The target is a DUF6894 domain-containing protein from Bradyrhizobium japonicum, or possibly one domain of it.

Target sequence: MPRYFFHVTHKRRELDREGYELPDEHAAWSEATVTAGQILQGLGEKLTPHREWRMEVVDESRNTLYVLRINAEKRT

Its site spans a helix, neighbouring strands and a loop rich in charged residues. The binder is an antibody Fv.

Starting design: VH: EVQLVESGGGLVQPGGSLRLSCAASGFSSSIRPTHWVRQAPGKGLEWVASILPVGDSTYYADSVKGRFTISADTSKNTAYLQMNSLRAEDTAVYYCAREQSTRLGYWGQGTLVTVSS VL: DIQMTQSPSSLSASVGDRVTITCRASQRISSDKYLAWYQQKPGKAPKLLIYSASKLQSGVPSRFSGSRSGTDFTLTISSLQPEDFATYYCQQSQQFPLVTFGQGTKVEIK

Predicted structure:
């Protein structure tokens, strides 16, 4: 079963060295959305406007399959 | 691949304290929740506490809130459960488990905590 | 909070029997991905069997299967084997970080 890695960058890069064994890229995207939701829920007010939150989904060959970017801006 | 080993269990009197450790072998991960789940003798599984290190997020069951503190040292790939003001009903085998999204794929062998006079 | 109620609480069956365990959620579970099944043998930690309601964990025999109908989630063992003597738990995780287990079903082999 292929393994996928979910690297997170906000203020610093957090490497996912463990990874998940998942059947395919579609399963990897589903995992990415769940994991991102859990992290963002936990961050709350720590999510900083004008600083990108990013998750990169990477396969065992180091190919980047998906990039999820969350950007917030204060408008005036 | 990932192995979890609990330690720190033992016999303690009511009102006492214990600190449990959950050491993970393999790679450190800050993006996955670690859960403590306990099982009283002859009873089912009960969730106790969770930590998600990347957000410094901690969570507790109502039955332990205010008495237990979960923490993690990601440099040591270890989570901790500080248990204070222990009661007889806290007697259980304490497991740590690592969540992969919505499922607990990795479990330790458990460490027994006995709270008795 | 979502409660998970398992039935039966225990059962006895013969080797080769088809065994069905049901877990009912007290509230709607919005997606199959929040449901898992675990096997626990005496003196051992729980072991993940089924995730996302119906997907087999790696290394789990194909005689195990899971399904969903509304708020009812079912674990089936198509042909019970002697090594399947264990207690089985359902689990839901829709309300992260809350992990709620059913009360367990003990399977005894005659």
């Amino acid at each position: 079963m292929p393994r996928y890695f979910f690297h997170v960058t906000h203020k610093r890069r957090e490497l996912d060295r463990e990874g998940y064994e998942l059947p395919d890229e579609h399963a990897a995207w589903s995992e990415a959305t769940v994991t991102a939701g859990q992290i963002l829920q936990g961050l709350g007010e720590k999510l900083t406007p004008h600083r990108e939150w990013r998750m990169e989904v990477v396969d065992e060959s180091r190919n980047t399959l998906y990039v999820l970017r969350i950007n917030a801006e204060k408008r005036t | 691949e990932v192995q979890l080993v609990e330690s720190g269990g033992g016999l303690v009197q009511p009102g006492g304290s214990l600190r449990l450790s959950c050491a993970a072998s393999g790679f450190s991960s800050s993006i996955r929740p670690t859960h403590w789940v306990r099982q009283a003798p002859g009873k089912g599984l009960e969730w106790v506490a969770s930590i998600l290190p990347v957000g410094d997020s901690t969570y507790y069951a109502d039955s332990v809130k205010g008495r237990f503190t979960i923490s993690a040292d990601t440099s040591k790939n270890t989570a901790y459960l500080q248990m204070n003001s222990l009661r007889a009903e806290d007697t259980a085998v304490y497991y740590c488990a690592r969540e992969q999204s919505t499922r607990l794929g990795y479990w330790g062998q458990g460490t027994l905590v006995t709270v008795s006079s | 909070d979502i409660q998970m109620t398992q039935s039966p609480s225990s059962l006895s069956a013969s080797v080769g029997d088809r065994v069905t365990i049901t877990c009912r959620a007290s509230q709607r579970i919005s997606s199959d991905k929040y449901l898992a099944w675990y096997q626990q043998k005496p003196g051992k930690a729980p072991k993940l069997l089924i995730y996302s309601a119906s997907k087999l964990q790696s290394g789990v025999p194909s005689r195990f299967s899971g399904s969903r109908s509304g708020t009812d989630f079912t674990l089936t063992i198509s042909s019970l084997q002697p090594e399947d003597f264990a207690t089985y738990y359902c689990q839901q995780s829709q309300q992260f970080p809350l992990v709620t287990f059913g009360q367990g079903t003990k399977v005894e082999i005659k």

Numbering runs sequentially along each chain. H: and L: mark the binder's heavy and light chains, and unprefixed residues belong to the target. All structures and binding outcomes here are computed, not measured.

## Candidate 1

Following L:K33→R/L:Q95→Y, this binder is predicted to bind more tightly, and it becomes the running best. In CDR-L1, arginine keeps lysine's packing against V34, and its guanidinium adds a hydrogen bond to S30. L:95 makes no steady contact before or after. The arginine is the visible explanation, though its effect is not isolated.

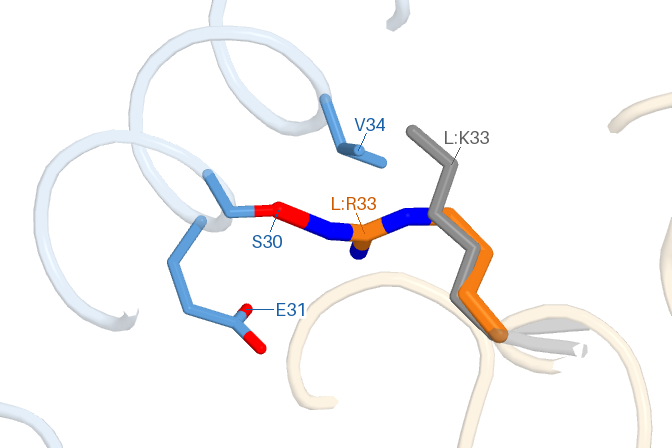
L:K33→R beside S30, E31 and V34, with the old side chain gray, the new one orange and target residues blue. These views use one predicted model apiece and draw its polar contacts as dashes; the text follows the consensus of the predictions, so the two can differ.

## Candidate 2

Given H:R32→L/H:R103→M/L:R33→G, the variant is expected to fall far short of the running best. It cannot be placed reliably on the target. Leucine cannot reproduce the salt bridge to D16 or hydrogen bond to Y20 made by H:R32 in CDR-H1, and glycine has no side chain for S30 and V34. H:R103 only grazed L22. Removing so much positive charge beside an acidic surface is a plausible cause.

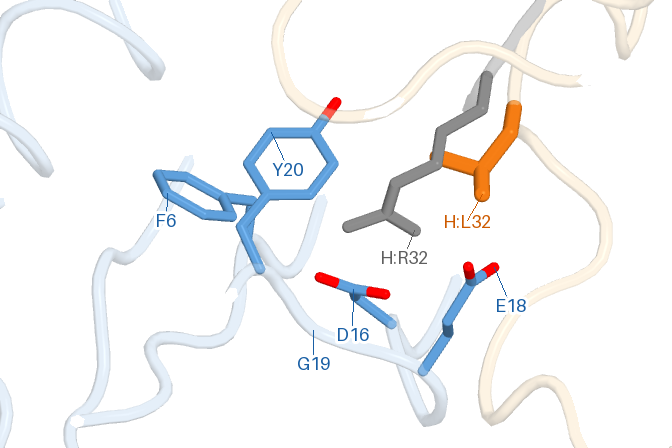
H:R32→L, overlaid on the earlier design's pose, near D16, E18 and Y20.

## Candidate 3

The H:S57→I/H:Y59→F variant is predicted to bind less strongly. Both CDR-H2 positions lose a hydroxyl. Isoleucine still rests against G42 but cannot hydrogen-bond to its backbone, and H:59 loses its faint touch on Q41 and G42. The backbone hydrogen bond from L:F96 to Q41 also disappears.

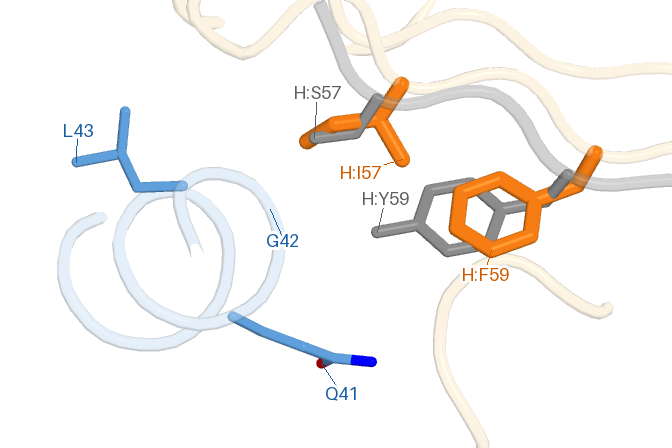
H:S57→I/H:Y59→F beside Q41, G42 and L43.

## Candidate 4

For H:R103→Y/L:S93→T/L:F96→T, predicted binding moves sharply downward. No dependable pose emerges. L:F96, in CDR-L3, lay against Q38 and bonded through its backbone to Q41, while the other two positions had little or no contact. Threonine may be too small to replace that ring.

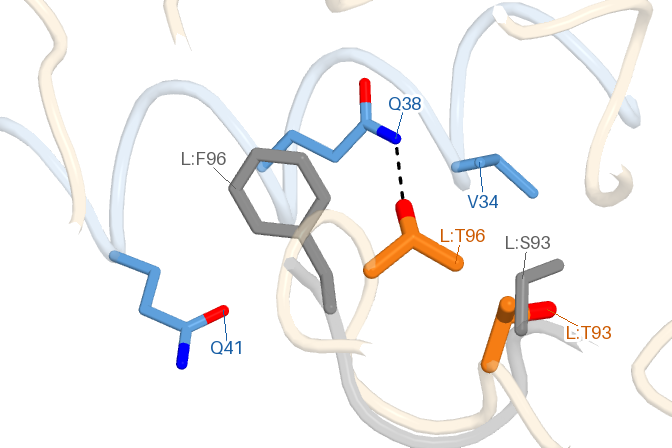
L:F96→T/L:S93→T near V34, Q38 and Q41.

## Candidate 5

The H:G55→F/L:Y34→F variant's modelled affinity is lower than that of the running best. The new CDR-H2 ring reaches H10, I39 and L43 while keeping the backbone hydrogen bond to K46. L:34 stays out of steady contact, and H:L52 leaves Q38. These contacts do not readily explain the decline.

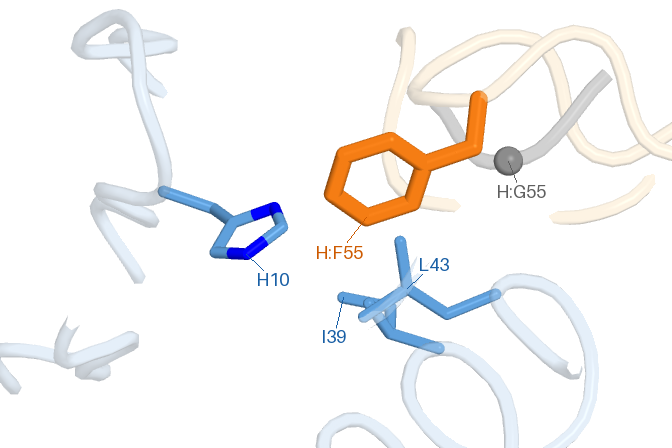
H:G55→F beside H10, I39 and L43.

## Candidate 6

The H:Y59→T/H:S101→F substitutions reduce predicted affinity. In CDR-H3, serine's hydrogen bond to E31 gives way to packing against F6, Y20 and E31. H:59 loses its light contact, and H:S57 its hydrogen bond to G42. Salt bridges form from H:D56 to K46 and L:R33 to E31, but perhaps cannot offset covering a carboxylate with a nonpolar ring.

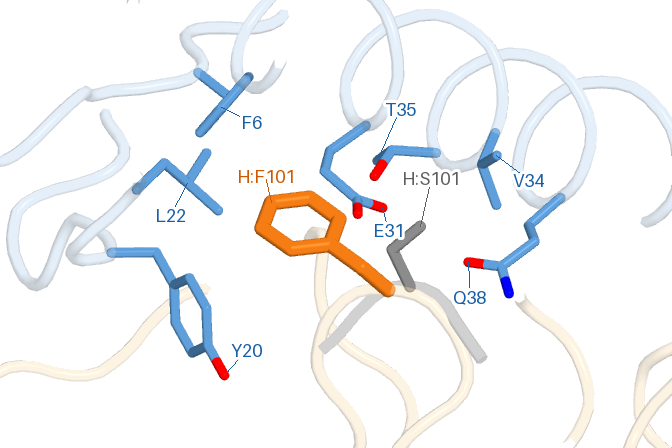
H:S101→F among F6, Y20, E31 and V34.

## Candidate 7

Following H:S101→L/L:R33→F, the binder is expected to bind far less tightly. Leucine lies against S30, E31 and V34, and phenylalanine keeps the V34 contact, but the hydrogen bonds to E31 and S30 are gone. Contacts with E14, R17 and E18 vanish too. This end of the helix seems to prefer polar partners.

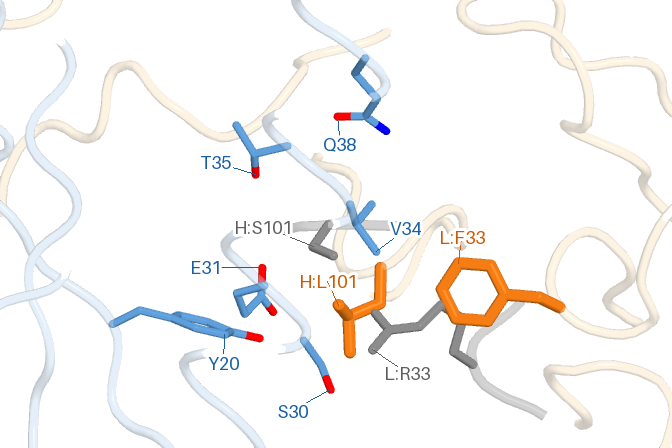
H:S101→L/L:R33→F beside S30, E31 and V34.

## Candidate 8

Given H:S57→I/H:E99→Q/L:S93→T, the variant is expected to surpass the running best, and all three substitutions carry forward. Isoleucine trades the G42 hydrogen bond for packing that extends to L43. In CDR-H3, glutamine keeps the hydrogen bond to Q38 while shedding a negative charge, which may suit this acidic target. L:T93 makes no steady contact. H:I57 also appeared in the unfavorable candidate 3, so its companions evidently matter.

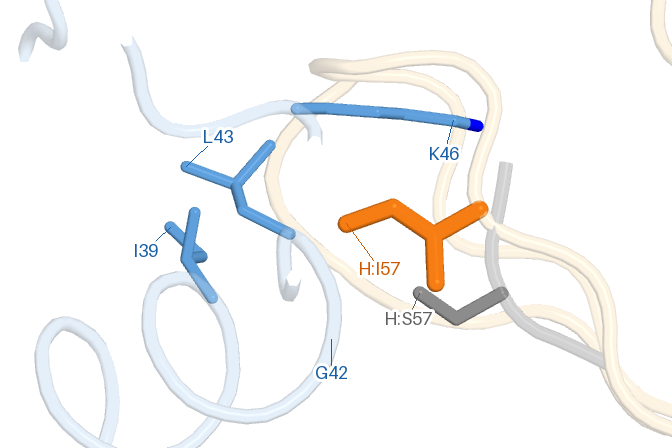
H:S57→I beside I39, G42, L43 and K46.

## Candidate 9

The H:V54→R/H:Q100→V variant is predicted to bind much less strongly. In CDR-H2, arginine gains a salt bridge to E14 but gives up valine's packing on I39. Nearby, H:L52 leaves I39 and H:G55 loses its bond to K46. H:100 still touches Y20. The new charge pair may come at the cost of the loop's fit.

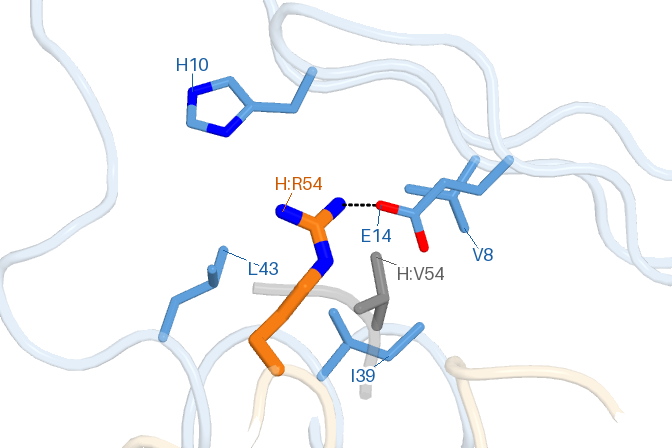
H:V54→R near V8, H10, E14 and I39.

## Candidate 10

With H:P53→T/H:R103→Y/L:R33→E, computed binding heads steeply downward. H:R103, in CDR-H3, hydrogen-bonds to Y20 in the running best, whereas tyrosine finds no steady partner. Glutamate at L:33 only brushes S30 and V34, and may be repelled by nearby E31. H:53 has no steady contact either way.

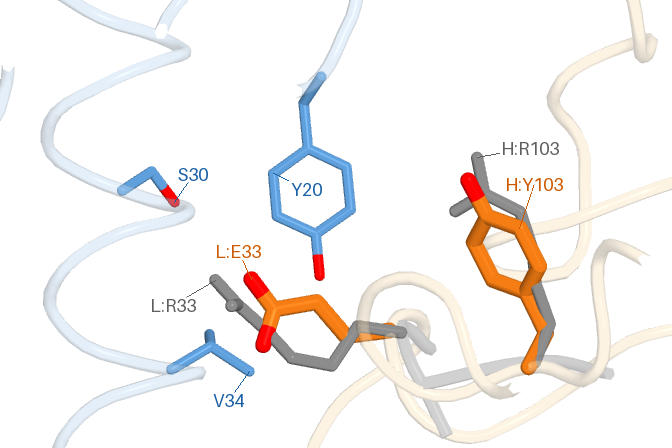
L:R33→E/H:R103→Y near Y20, S30 and V34.

## Candidate 11

The H:I57→S/L:R33→K variant's predicted affinity is about the same, and the running best stays. Serine recovers the G42 hydrogen bond in place of isoleucine's packing, and lysine covers V34 as arginine does. Unless these reversions cancel each other, neither position alone accounts for the earlier gains.

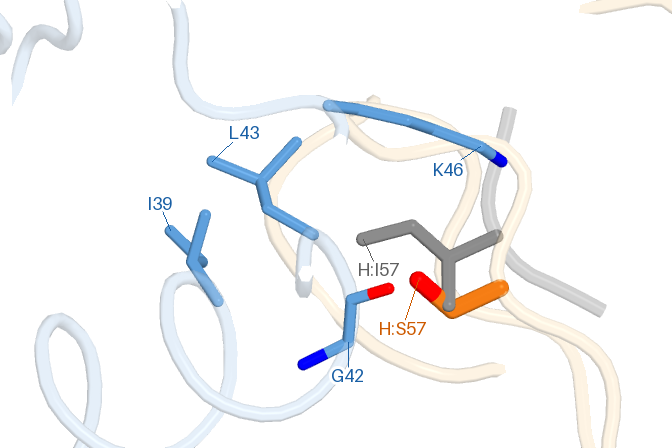
H:I57→S beside I39, G42, L43 and K46.

## Candidate 12

The H:V54→N/H:R103→T substitutions reduce modelled affinity. Asparagine only skims V8 and E14, where valine packed against E14 and I39. Threonine loses arginine's hydrogen bond to Y20. As in candidate 9, a polar H:54 abandons I39, suggesting that a compact hydrophobic residue fits better.

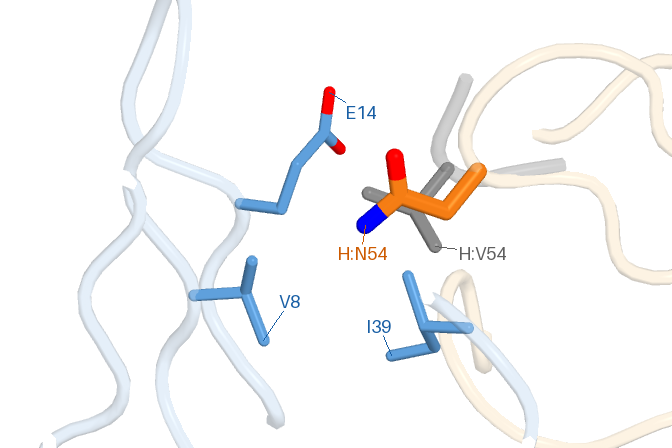
H:V54→N near V8, E14 and I39.

## Candidate 13

Following H:F27→L/H:Q99→M, the binder is predicted to bind far less tightly. The CDR-H1 ring lay against R17 and E18, but leucine scarcely reaches E18. Methionine lacks the amide that bonded to Q38. Contacts with V8 and E14 also go, while others appear at T35 and Q38, suggesting a shifted pose.

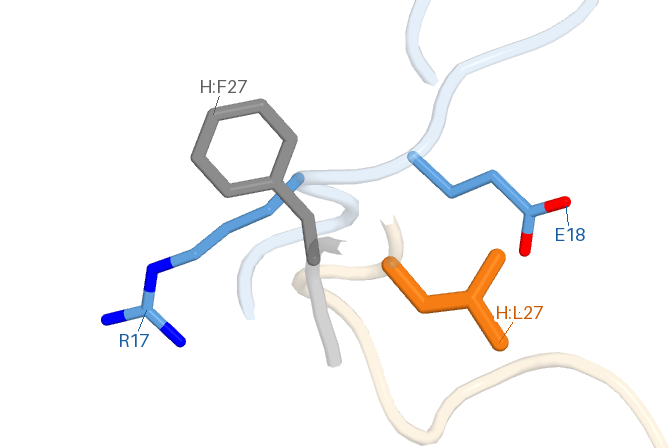
H:F27→L beside R17 and E18.

## Candidate 14

Given H:G55→F/L:Y34→F, the variant is expected to surpass the running best, and it takes over. H:F55 gives up the K46 backbone bond and nestles among V8, H10, I39, L43 and W53, a largely hydrophobic pocket that glycine leaves unfilled. L:F34 now packs against Q38. H:V54 gains a backbone hydrogen bond to H10, and H:D56 a salt bridge to K11.

This same pair fared worse in candidate 5. The intervening substitutions from candidate 8 apparently let the ring sit deeper, so an outcome can depend on its background.

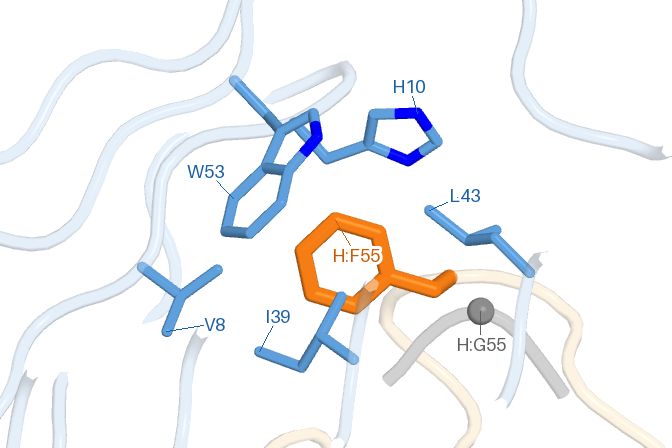
H:G55→F among V8, H10, I39, L43 and W53.

## Candidate 15

The H:S28→T/H:R32→F/H:D56→T variant is expected to bind far less strongly. H:F32 keeps the packing against Y20 but loses arginine's salt bridges to D16 and E18, and H:T56 loses the one to K11. H:28 just grazes R17 either way. As in candidate 2, lost charge pairing is the likely cost.

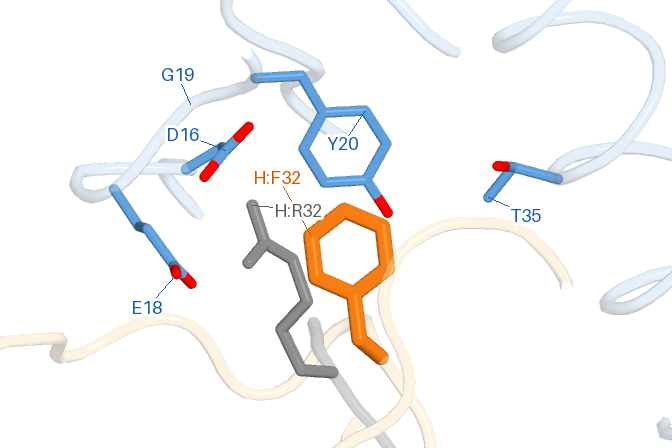
H:R32→F beside D16, E18 and Y20.

## What the target wants

The overall best is candidate 14, carrying H:G55→F/H:S57→I/H:E99→Q/L:K33→R/L:Y34→F/L:S93→T/L:Q95→Y. It is predicted to bind far better than the start, with moderate confidence in the modelled interface.

Final design: VH: EVQLVESGGGLVQPGGSLRLSCAASGFSSSIRPTHWVRQAPGKGLEWVASILPVFDITYYADSVKGRFTISADTSKNTAYLQMNSLRAEDTAVYYCARQQSTRLGYWGQGTLVTVSS VL: DIQMTQSPSSLSASVGDRVTITCRASQRISSDRFLAWYQQKPGKAPKLLIYSASKLQSGVPSRFSGSRSGTDFTLTISSLQPEDFATYYCQQTQYFPLVTFGQGTKVEIK

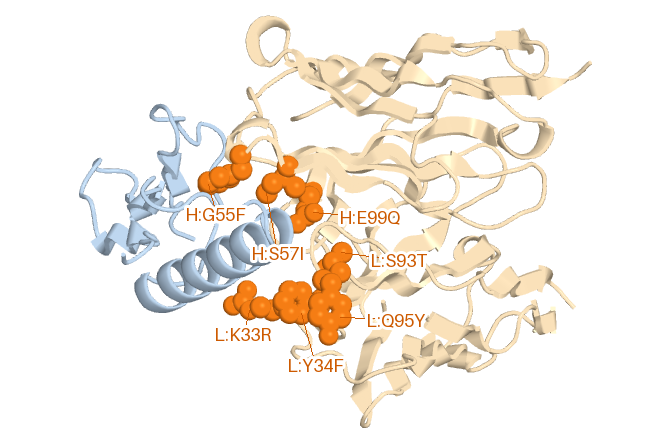
The final complex, with the target pale blue, the binder pale orange and side chains that differ from the start as orange spheres.

The predictions favor complementary charges: arginine at H:32 for D16 and E18, aspartate at H:56 for K11, and arginine or lysine at L:33 near E31 and V34. They favor a small hydrogen-bonding residue at H:101 for E31 and glutamine at H:99 for Q38.

For packing, they favor valine at H:54 and phenylalanine at H:27 against E18, at L:34 and L:96 against Q38, and at H:55 when the background lets it reach V8 and W53. H:57 can take serine or isoleucine, depending on context.

They disfavor nonpolar replacements at H:32, H:101 and L:33, an acid at L:33, and polar residues at H:54. Every variant replacing H:Y59 or H:R103 is also predicted to fare worse. Because substitutions always came in groups, each single-position preference remains an inference.